User: My target is flagellar assembly protein H from Lachnoanaerobaculum, or possibly one domain of it. Where does my 64-residue minibinder sit on it?

Target: MSAMTGDTIFEKSIENTKIKEAHYMCDVIHAMIDEGVERGIQEGLQMGIQKGKLEGIQEGIQKGKLEGIQEGIQKGKLEGANIIIRLYEILLNEGSMDKLKRATKDEAYRYELLKEYHLI

Starting binder: GSIAALIKALNKQALKVVEEVEKEMKKQKKKNGKRRRRSQKRKTQAIMITAKKKLLTKLKKIVG

Structure prediction before any mutation:
Amino acid sequence: MSAMTGDTIFEKSIENTKIKEAHYMCDVIHAMIDEGVERGIQEGLQMGIQKGKLEGIQEGIQKGKLEGIQEGIQKGKLEGANIIIRLYEILLNEGSMDKLKRATKDEAYRYELLKEYHLI
Amino acid sequence: GSIAALIKALNKQALKVVEEVEKEMKKQKKKNGKRRRRSQKRKTQAIMITAKKKLLTKLKKIVG
Repeated sequence: MSAMTGDTIFEKSIENTKIKEAHYMCDVIHAMIDEGVERGIQEGLQMGIQKGKLEGIQEGIQKGKLEGIQEGIQKGKLEGANIIIRLYEILLNEGSMDKLKRATKDEAYRYELLKEYHLI
Repeated sequence: GSIAALIKALNKQALKVVEEVEKEMKKQKKKNGKRRRRSQKRKTQAIMITAKKKLLTKLKKIVG
């Protein structure tokens, strides 16, 4: 929630003040190396956690999208098939065998019949 | 399982039933000639009722 303040965290964290007070130069160099190693470990861990979170979220979103699309496709297939069966039932009730025969072979004609019979 | 494959299966079965009806109607015309008009009308109606039931059963099976 809180942002880091206007201080230059980098300059304070690297302890520029300690470095400039070179009296501890040997100890400061060892501290800087240890800090660099610890920072690298922390940054690697943080990046790995963030990447793992992102990949998990993306995988969950992708799975949810795939499952939703598959369910919608299955429902659409059933609805589309039932509409065609309804058309063929109507044509049989009318005795319109020539229309039925052409509708099985000609997709454009079938579509026009669906519109004509108000099924779509 | 695409919608196109499902529709193709429906249409294949519907076409088979139509062709069977056409063949049966030709057979009935040859056998009956002009002799029994009322009997031929009943046979034609029976053919159509059977075809309707057969087709609807087959199509509903394909949809599941």

Advisor: It lays two helices against a helical patch running from target Lys77 to Arg110, where nonpolar residues such as Ile84, Ile85, Leu92 and Met97 lie among polar and charged ones. Every structure and binding effect here comes from a computer prediction, with nothing measured. Each variant is built on and compared with the reference, meaning the best design so far.

User: After Asn11→Ala + Leu56→Glu in the binder, does binding go down?

Advisor: Yes, predicted binding goes down sharply. In the reference, Asn11 on the first helix hydrogen-bonds to target Tyr88, and Leu56 on the second rests against target Glu89. The variant cannot be placed reliably. Losing that bond or bringing two negative charges together could each be responsible.

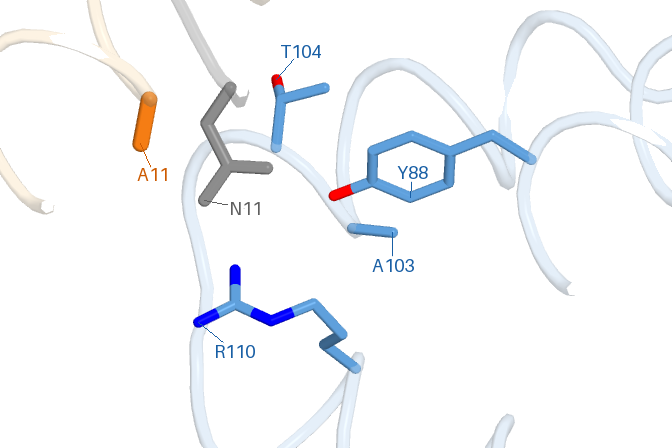
Asn11→Ala overlaid on the earlier pose near target Tyr88 and Thr104, with the old side chain gray, the new one orange and target residues blue. Dashes in these pictures mark polar contacts in a single prediction; the text counts only contacts that most of the models share.

User: Is my colleague right that Lys60→Tyr binds more poorly than the reference?

Advisor: No, it is predicted to bind more strongly. Lys60, on the second helix, only grazes target Ile85, whereas tyrosine settles against it. The ring probably covers this nonpolar side chain better than a flexible, charged lysine does. This variant becomes the reference.

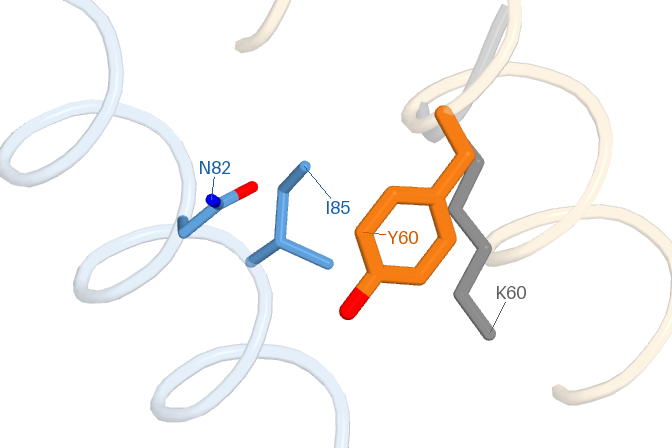
Lys60→Tyr beside target Asn82 and Ile85.

User: If Ile7→Tyr + Val21→Glu + Lys52→Tyr were the only differences from the reference, would binding remain the same?

Advisor: No, it would be expected to decrease greatly. Ile7 and Val21 make nonpolar contacts with target Ile84 and Met97, while Lys52 forms a salt bridge with target Glu89 and a hydrogen bond with Asn93. No dependable pose emerges for the variant, so added bulk, a misplaced charge and lost polar bonds all remain possible causes.

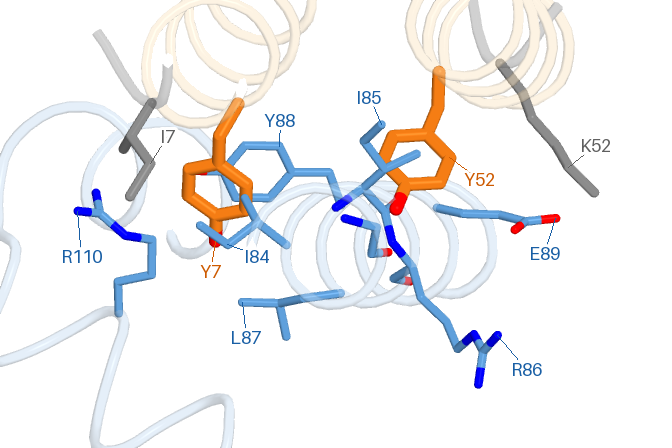
Lys52→Tyr and Ile7→Tyr overlaid on the earlier pose, with target Ile84, Tyr88 and Glu89.

User: Gain, loss or no change from Ile3→Leu + Leu56→Lys?

Advisor: A predicted gain. Leu3 lies against target Lys77 as isoleucine did, and Lys56 only brushes target Glu89, where leucine made fuller contact. Elsewhere, binder Leu55 picks up target Glu89 and Leu59 picks up target Tyr88, while Leu6 leaves target Lys77. Lysine may suit its acidic neighbour, but no salt bridge appears and neither substitution can be credited alone. Both enter the reference.

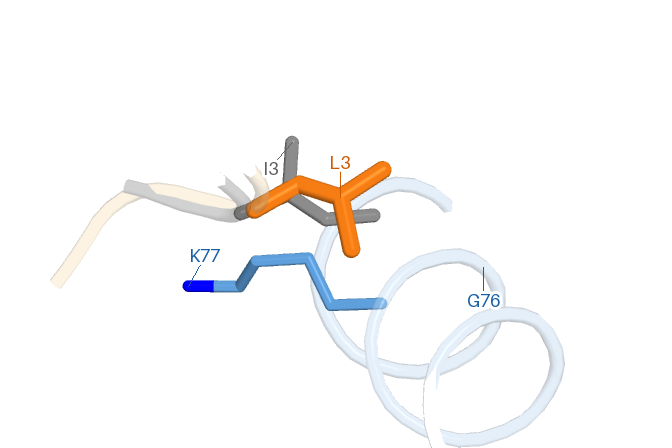
Ile3→Leu next to target Gly76 and Lys77.

User: How does Leu3→Trp + Leu6→Glu + Asn11→Gln stack up against the reference?

Advisor: Far behind it in predicted binding, with no trustworthy placement. Leu3 and Leu6 ordinarily meet target Lys77 and Ala81, and Asn11 hydrogen-bonds to target Tyr88 and the backbone of Thr104. The longer glutamine might misalign those bonds, though a bulky tryptophan or a charge facing alanine could also hurt.

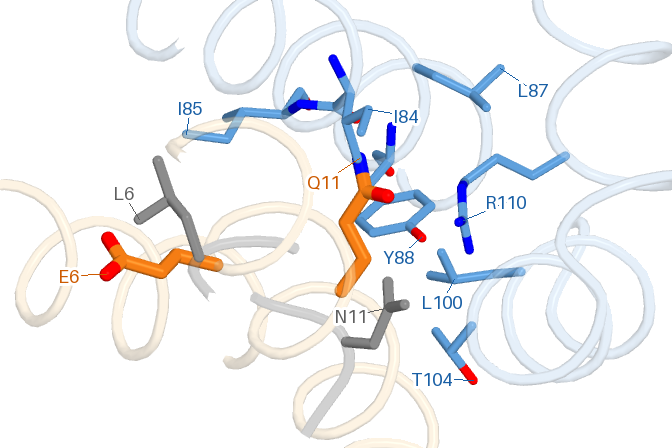
Asn11→Gln and Leu6→Glu overlaid on the earlier pose, with target Ile84, Tyr88 and Thr104.

User: After Leu3→Gln + Leu59→Arg + Tyr60→Phe, does binding go down?

Advisor: Yes, computed binding falls steeply. In the reference, Leu3 touches target Lys77, Leu59 covers target Ile85 and Tyr88, and Tyr60 also meets Ile85. The new contacts are uncertain. Putting a charged arginine on that nonpolar surface is a plausible cause, but this variant does not isolate it.

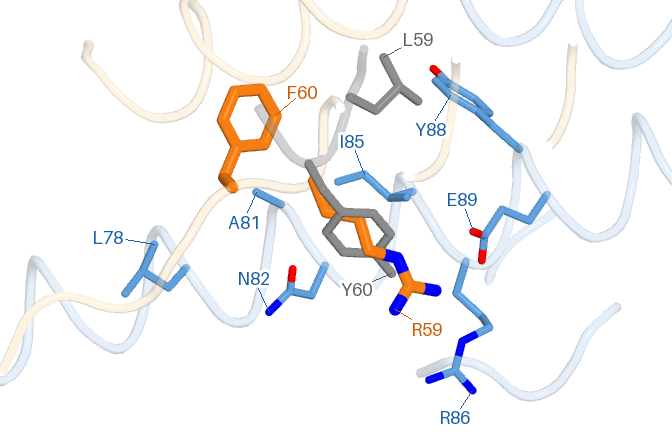
Tyr60→Phe and Leu59→Arg overlaid on the earlier pose, with target Ile85, Tyr88 and Glu89.

User: My colleague thinks Leu55→Tyr binds more poorly than the reference. Is that true?

Advisor: Yes, the prediction agrees, and by a wide margin. Leu55, on the second helix, nestles among target Tyr88, Glu89 and Leu92. Tyrosine keeps Tyr88 and Leu92 but loses Glu89, and binder Leu59 parts from target Tyr88. The larger ring seems to disturb the fit around it.

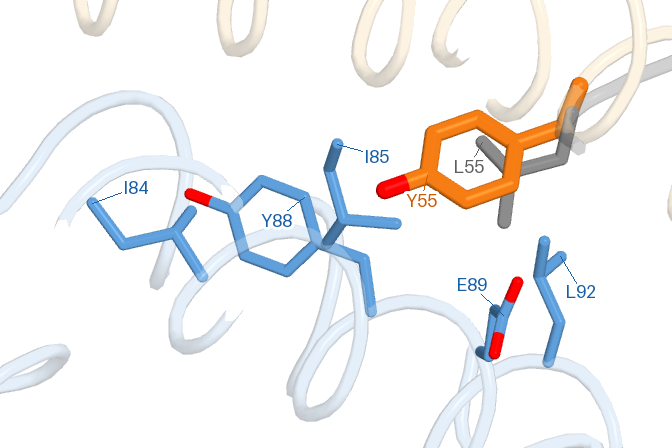
Leu55→Tyr among target Tyr88, Glu89 and Leu92.

User: With only Leu10→Met + Leu55→Phe changed, would binding remain the same?

Advisor: No, modelled binding would decrease a great deal. Met10 keeps leucine's contacts with target Ala81 and Ile85 and adds Ile84, while Phe55 retains target Tyr88, Glu89 and Leu92. Binder Leu59 again loses target Tyr88, suggesting that a ring at 55 crowds its neighbour, but the contacts hardly explain so large a drop.

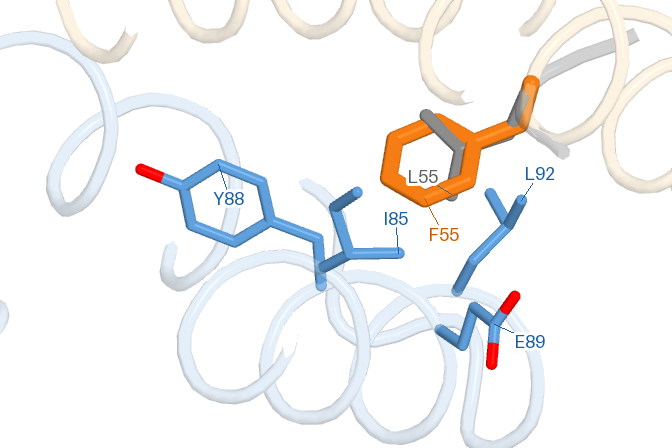
Leu55→Phe with target Tyr88, Glu89 and Leu92, the old binder overlaid on the new pose.

User: Gain, loss or no change from Met48→Leu?

Advisor: A predicted loss. Met48, on the second helix, leans on target Leu92 and Met97, whereas leucine only skims those two and Asn93. Binder Leu59 also slips off target Tyr88. The branched leucine probably lacks methionine's reach.

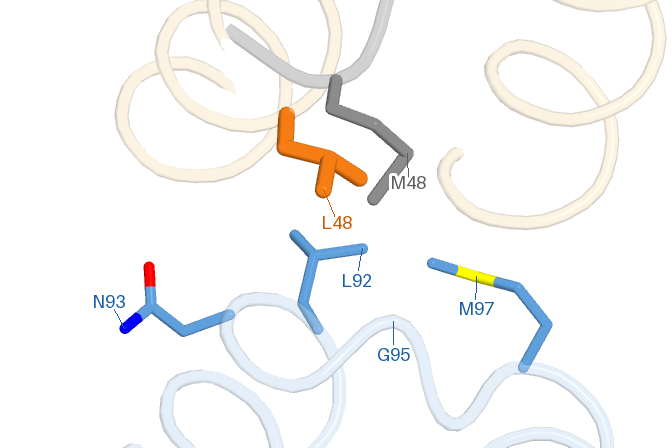
Met48→Leu near target Leu92, Asn93 and Met97.

User: How does Ser2→Asp + Leu55→Ala + Tyr60→Phe compare with the reference?

Advisor: It is predicted to fall far behind. Ser2, in the opening loop, scarcely reaches target Lys77, Leu55 fills the space by target Tyr88, Glu89 and Leu92, and Tyr60 covers target Ile85. Alanine may leave a hollow at 55, but the variant has no reliable pose and the other substitutions may contribute.

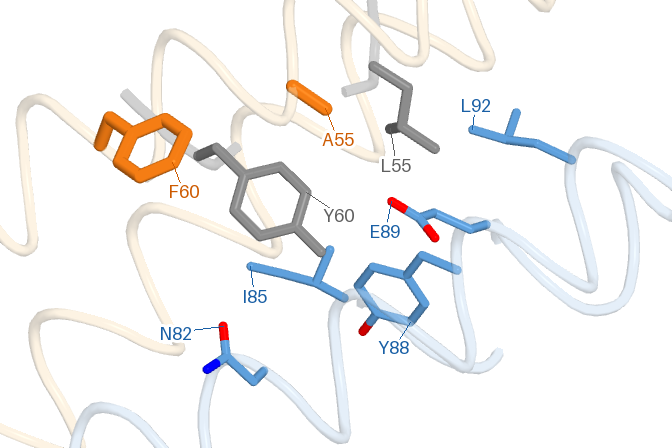
Leu55→Ala and Tyr60→Phe with target Ile85, Tyr88 and Leu92.

User: Does binding go down after Met48→Phe + Lys52→Tyr + Leu55→Arg?

Advisor: Yes, it is computed to go down a long way. These residues occupy successive turns of the second helix, and all touch target Leu92 in the reference. Two rings and a charge may be too much to fit around that leucine, although the variant's arrangement is unresolved.

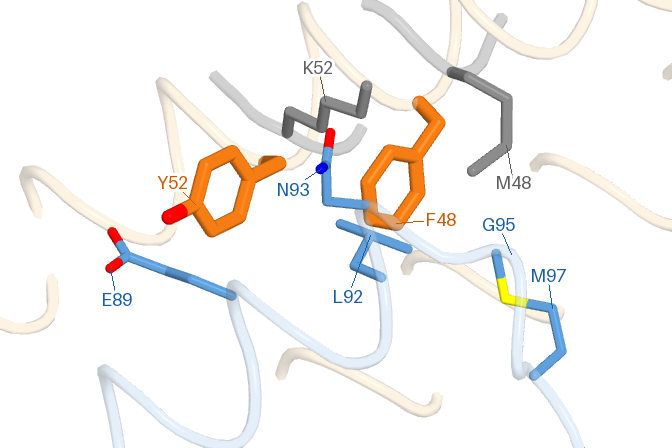
Met48→Phe and Lys52→Tyr overlaid on the earlier pose, with target Leu92, Asn93 and Met97.

User: Is Leu3→Ile + Val18→Ile + Lys56→Leu a poorer binder than the reference, as my colleague believes?

Advisor: Yes, much poorer in the prediction. Positions 3 and 56 revert to their starting residues, against target Lys77 and Glu89, and Ile18 adds target Met97 to valine's contacts with Leu100 and Lys101. Binder Lys52 regains its salt bridge to target Glu89, but Leu55 loses target Tyr88 and Glu89. Undoing a favorable pair probably costs something, and extra bulk at 18 may too.

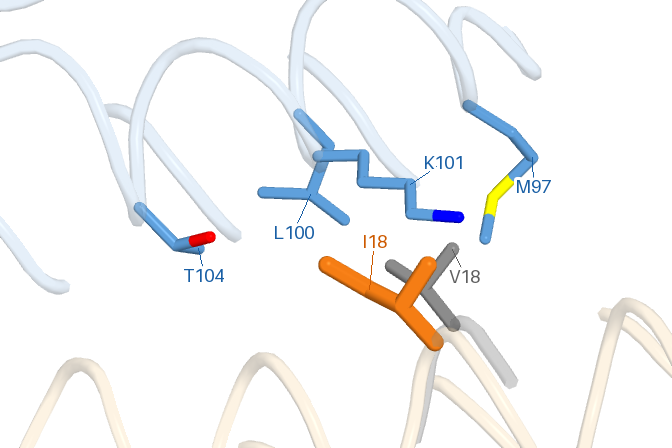
Val18→Ile facing target Met97, Leu100 and Lys101.

User: If Leu6→Phe + Ile7→Leu were the only differences, would binding stay the same?

Advisor: No, expected binding would decrease sharply. Phe6 keeps target Ala81 and adds Lys77, but Leu7 nearly loses target Ile84, which isoleucine sits against. Binder Leu3 and Leu10 lose target Lys77 and Ile85 respectively, and Asn11 loses its bond to the target Thr104 backbone. The first helix appears to sit less snugly, despite a new salt bridge from binder Lys56 to target Glu89.

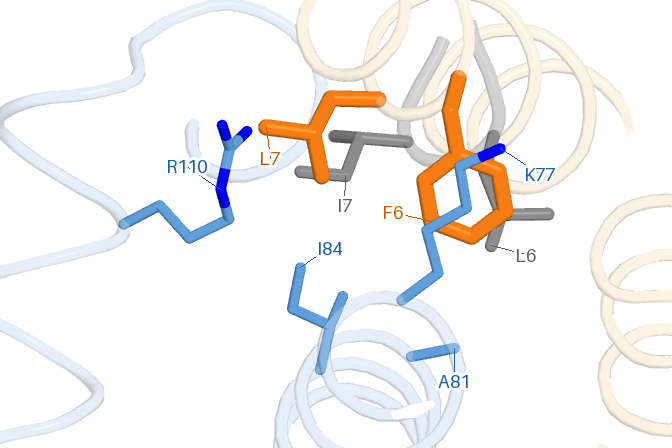
Leu6→Phe and Ile7→Leu beside target Lys77, Ala81 and Ile84.

User: Gain, loss or no change from Leu59→Lys?

Advisor: A large predicted loss. Leucine lies across target Ile85 and Tyr88, and with lysine the binder finds no convincing placement. The likely reason is the cost of burying a charge against these largely nonpolar side chains.

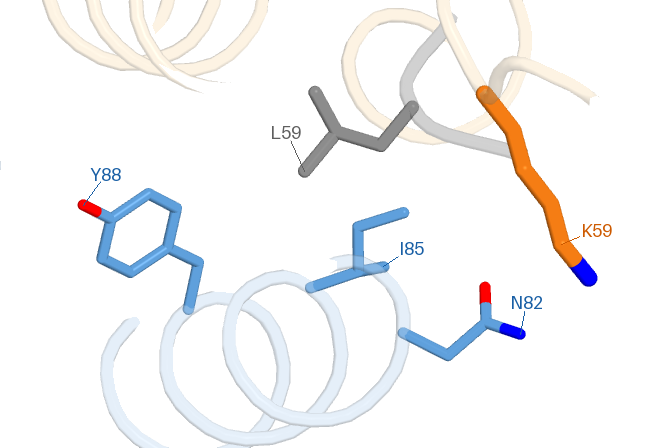
Leu59→Lys with target Asn82, Ile85 and Tyr88.

User: How does Gly1→Ser + Leu10→Ile + Val21→Leu stack up against the reference?

Advisor: Ahead of it in predicted binding. Ser1 keeps glycine's backbone hydrogen bond to target Lys77, and Leu21 meets target Met97 as valine did. Ile10 retains target Ala81 and Ile85 and also reaches Tyr88. That may tighten the nonpolar core, though the gain belongs to the three together, and all join the reference.

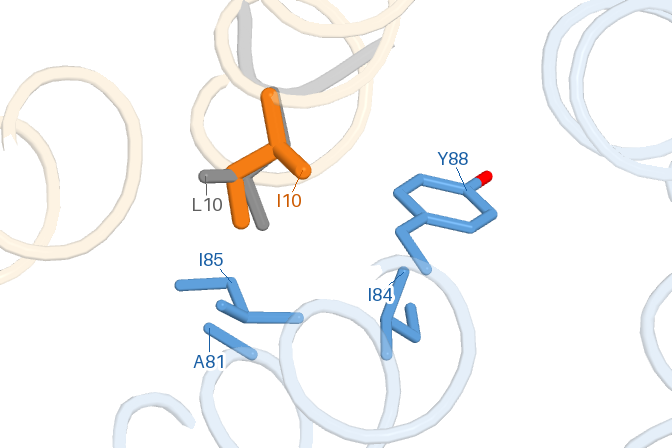
Leu10→Ile among target Ala81, Ile85 and Tyr88.

User: After Leu59→Asn, does binding go down?

Advisor: Yes, predicted binding drops heavily, and the pose becomes uncertain. Asparagine is close to leucine in size but polar, so it probably cannot replace leucine's contacts with target Ile85 and Tyr88. Since it is neutral, lost hydrophobic contact explains the results at 59 better than charge alone does.

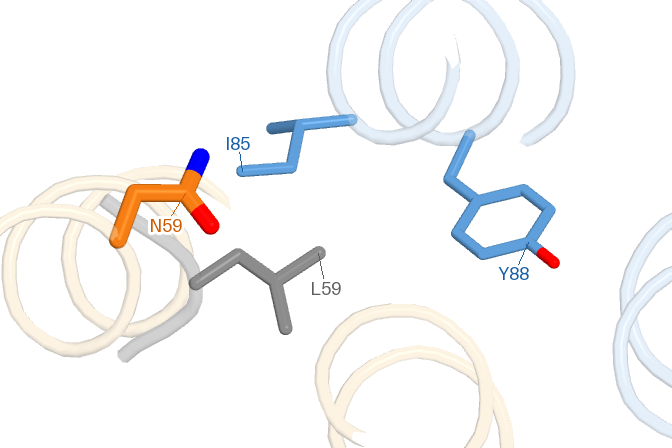
Leu59→Asn overlaid on the earlier pose, with target Ile85 and Tyr88.

User: Which design comes out best overall?

Advisor: The one carrying Gly1→Ser + Ile3→Leu + Leu10→Ile + Val21→Leu + Leu56→Lys + Lys60→Tyr. It is predicted to bind far better than the start, with a confidently modelled interface.

Final binder: SSLAALIKAINKQALKVVEELEKEMKKQKKKNGKRRRRSQKRKTQAIMITAKKKLKTKLYKIVG

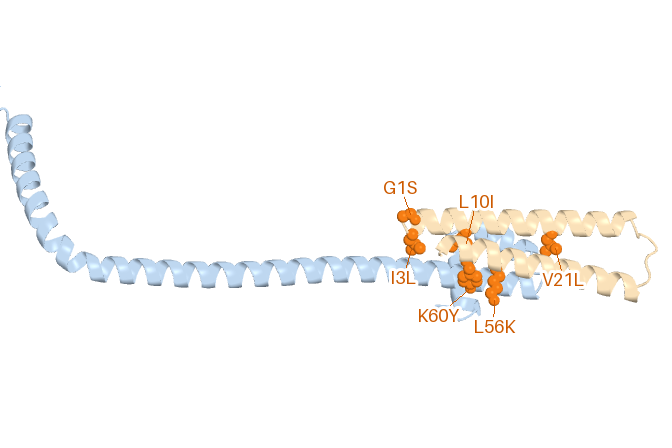
The whole final complex, with the target pale blue, the binder pale orange and side chains that differ from the start as orange spheres.

User: What does this target want from a binder?

Advisor: The predictions favor medium-sized aliphatic side chains over target Ile85, Tyr88 and Leu92. The clearest cases are binder Leu59, where lysine and asparagine each fare badly, and Leu55, where tyrosine does. Single substitutions also favor methionine's reach at 48 and tyrosine at 60, which in the final design covers target Ile85 and hydrogen-bonds to Glu89.

On the binder's first helix, the evidence comes from combined substitutions and is less certain. The favored design lines it with Leu3, Ile7, Ile10, Val18 and Leu21, and keeps Asn11 bonded to target Tyr88 and the Thr104 backbone. Binder Glu22 pairs with target Lys101, though no variant tests it, and on the second helix Lys52 hydrogen-bonds to target Asn93.

The predictions argue against polar or charged residues at 59, aromatic rings at 55 and shortening 48 to leucine. More tentatively, they also discourage alanine or arginine at 55 and replacing Ile7 or Asn11.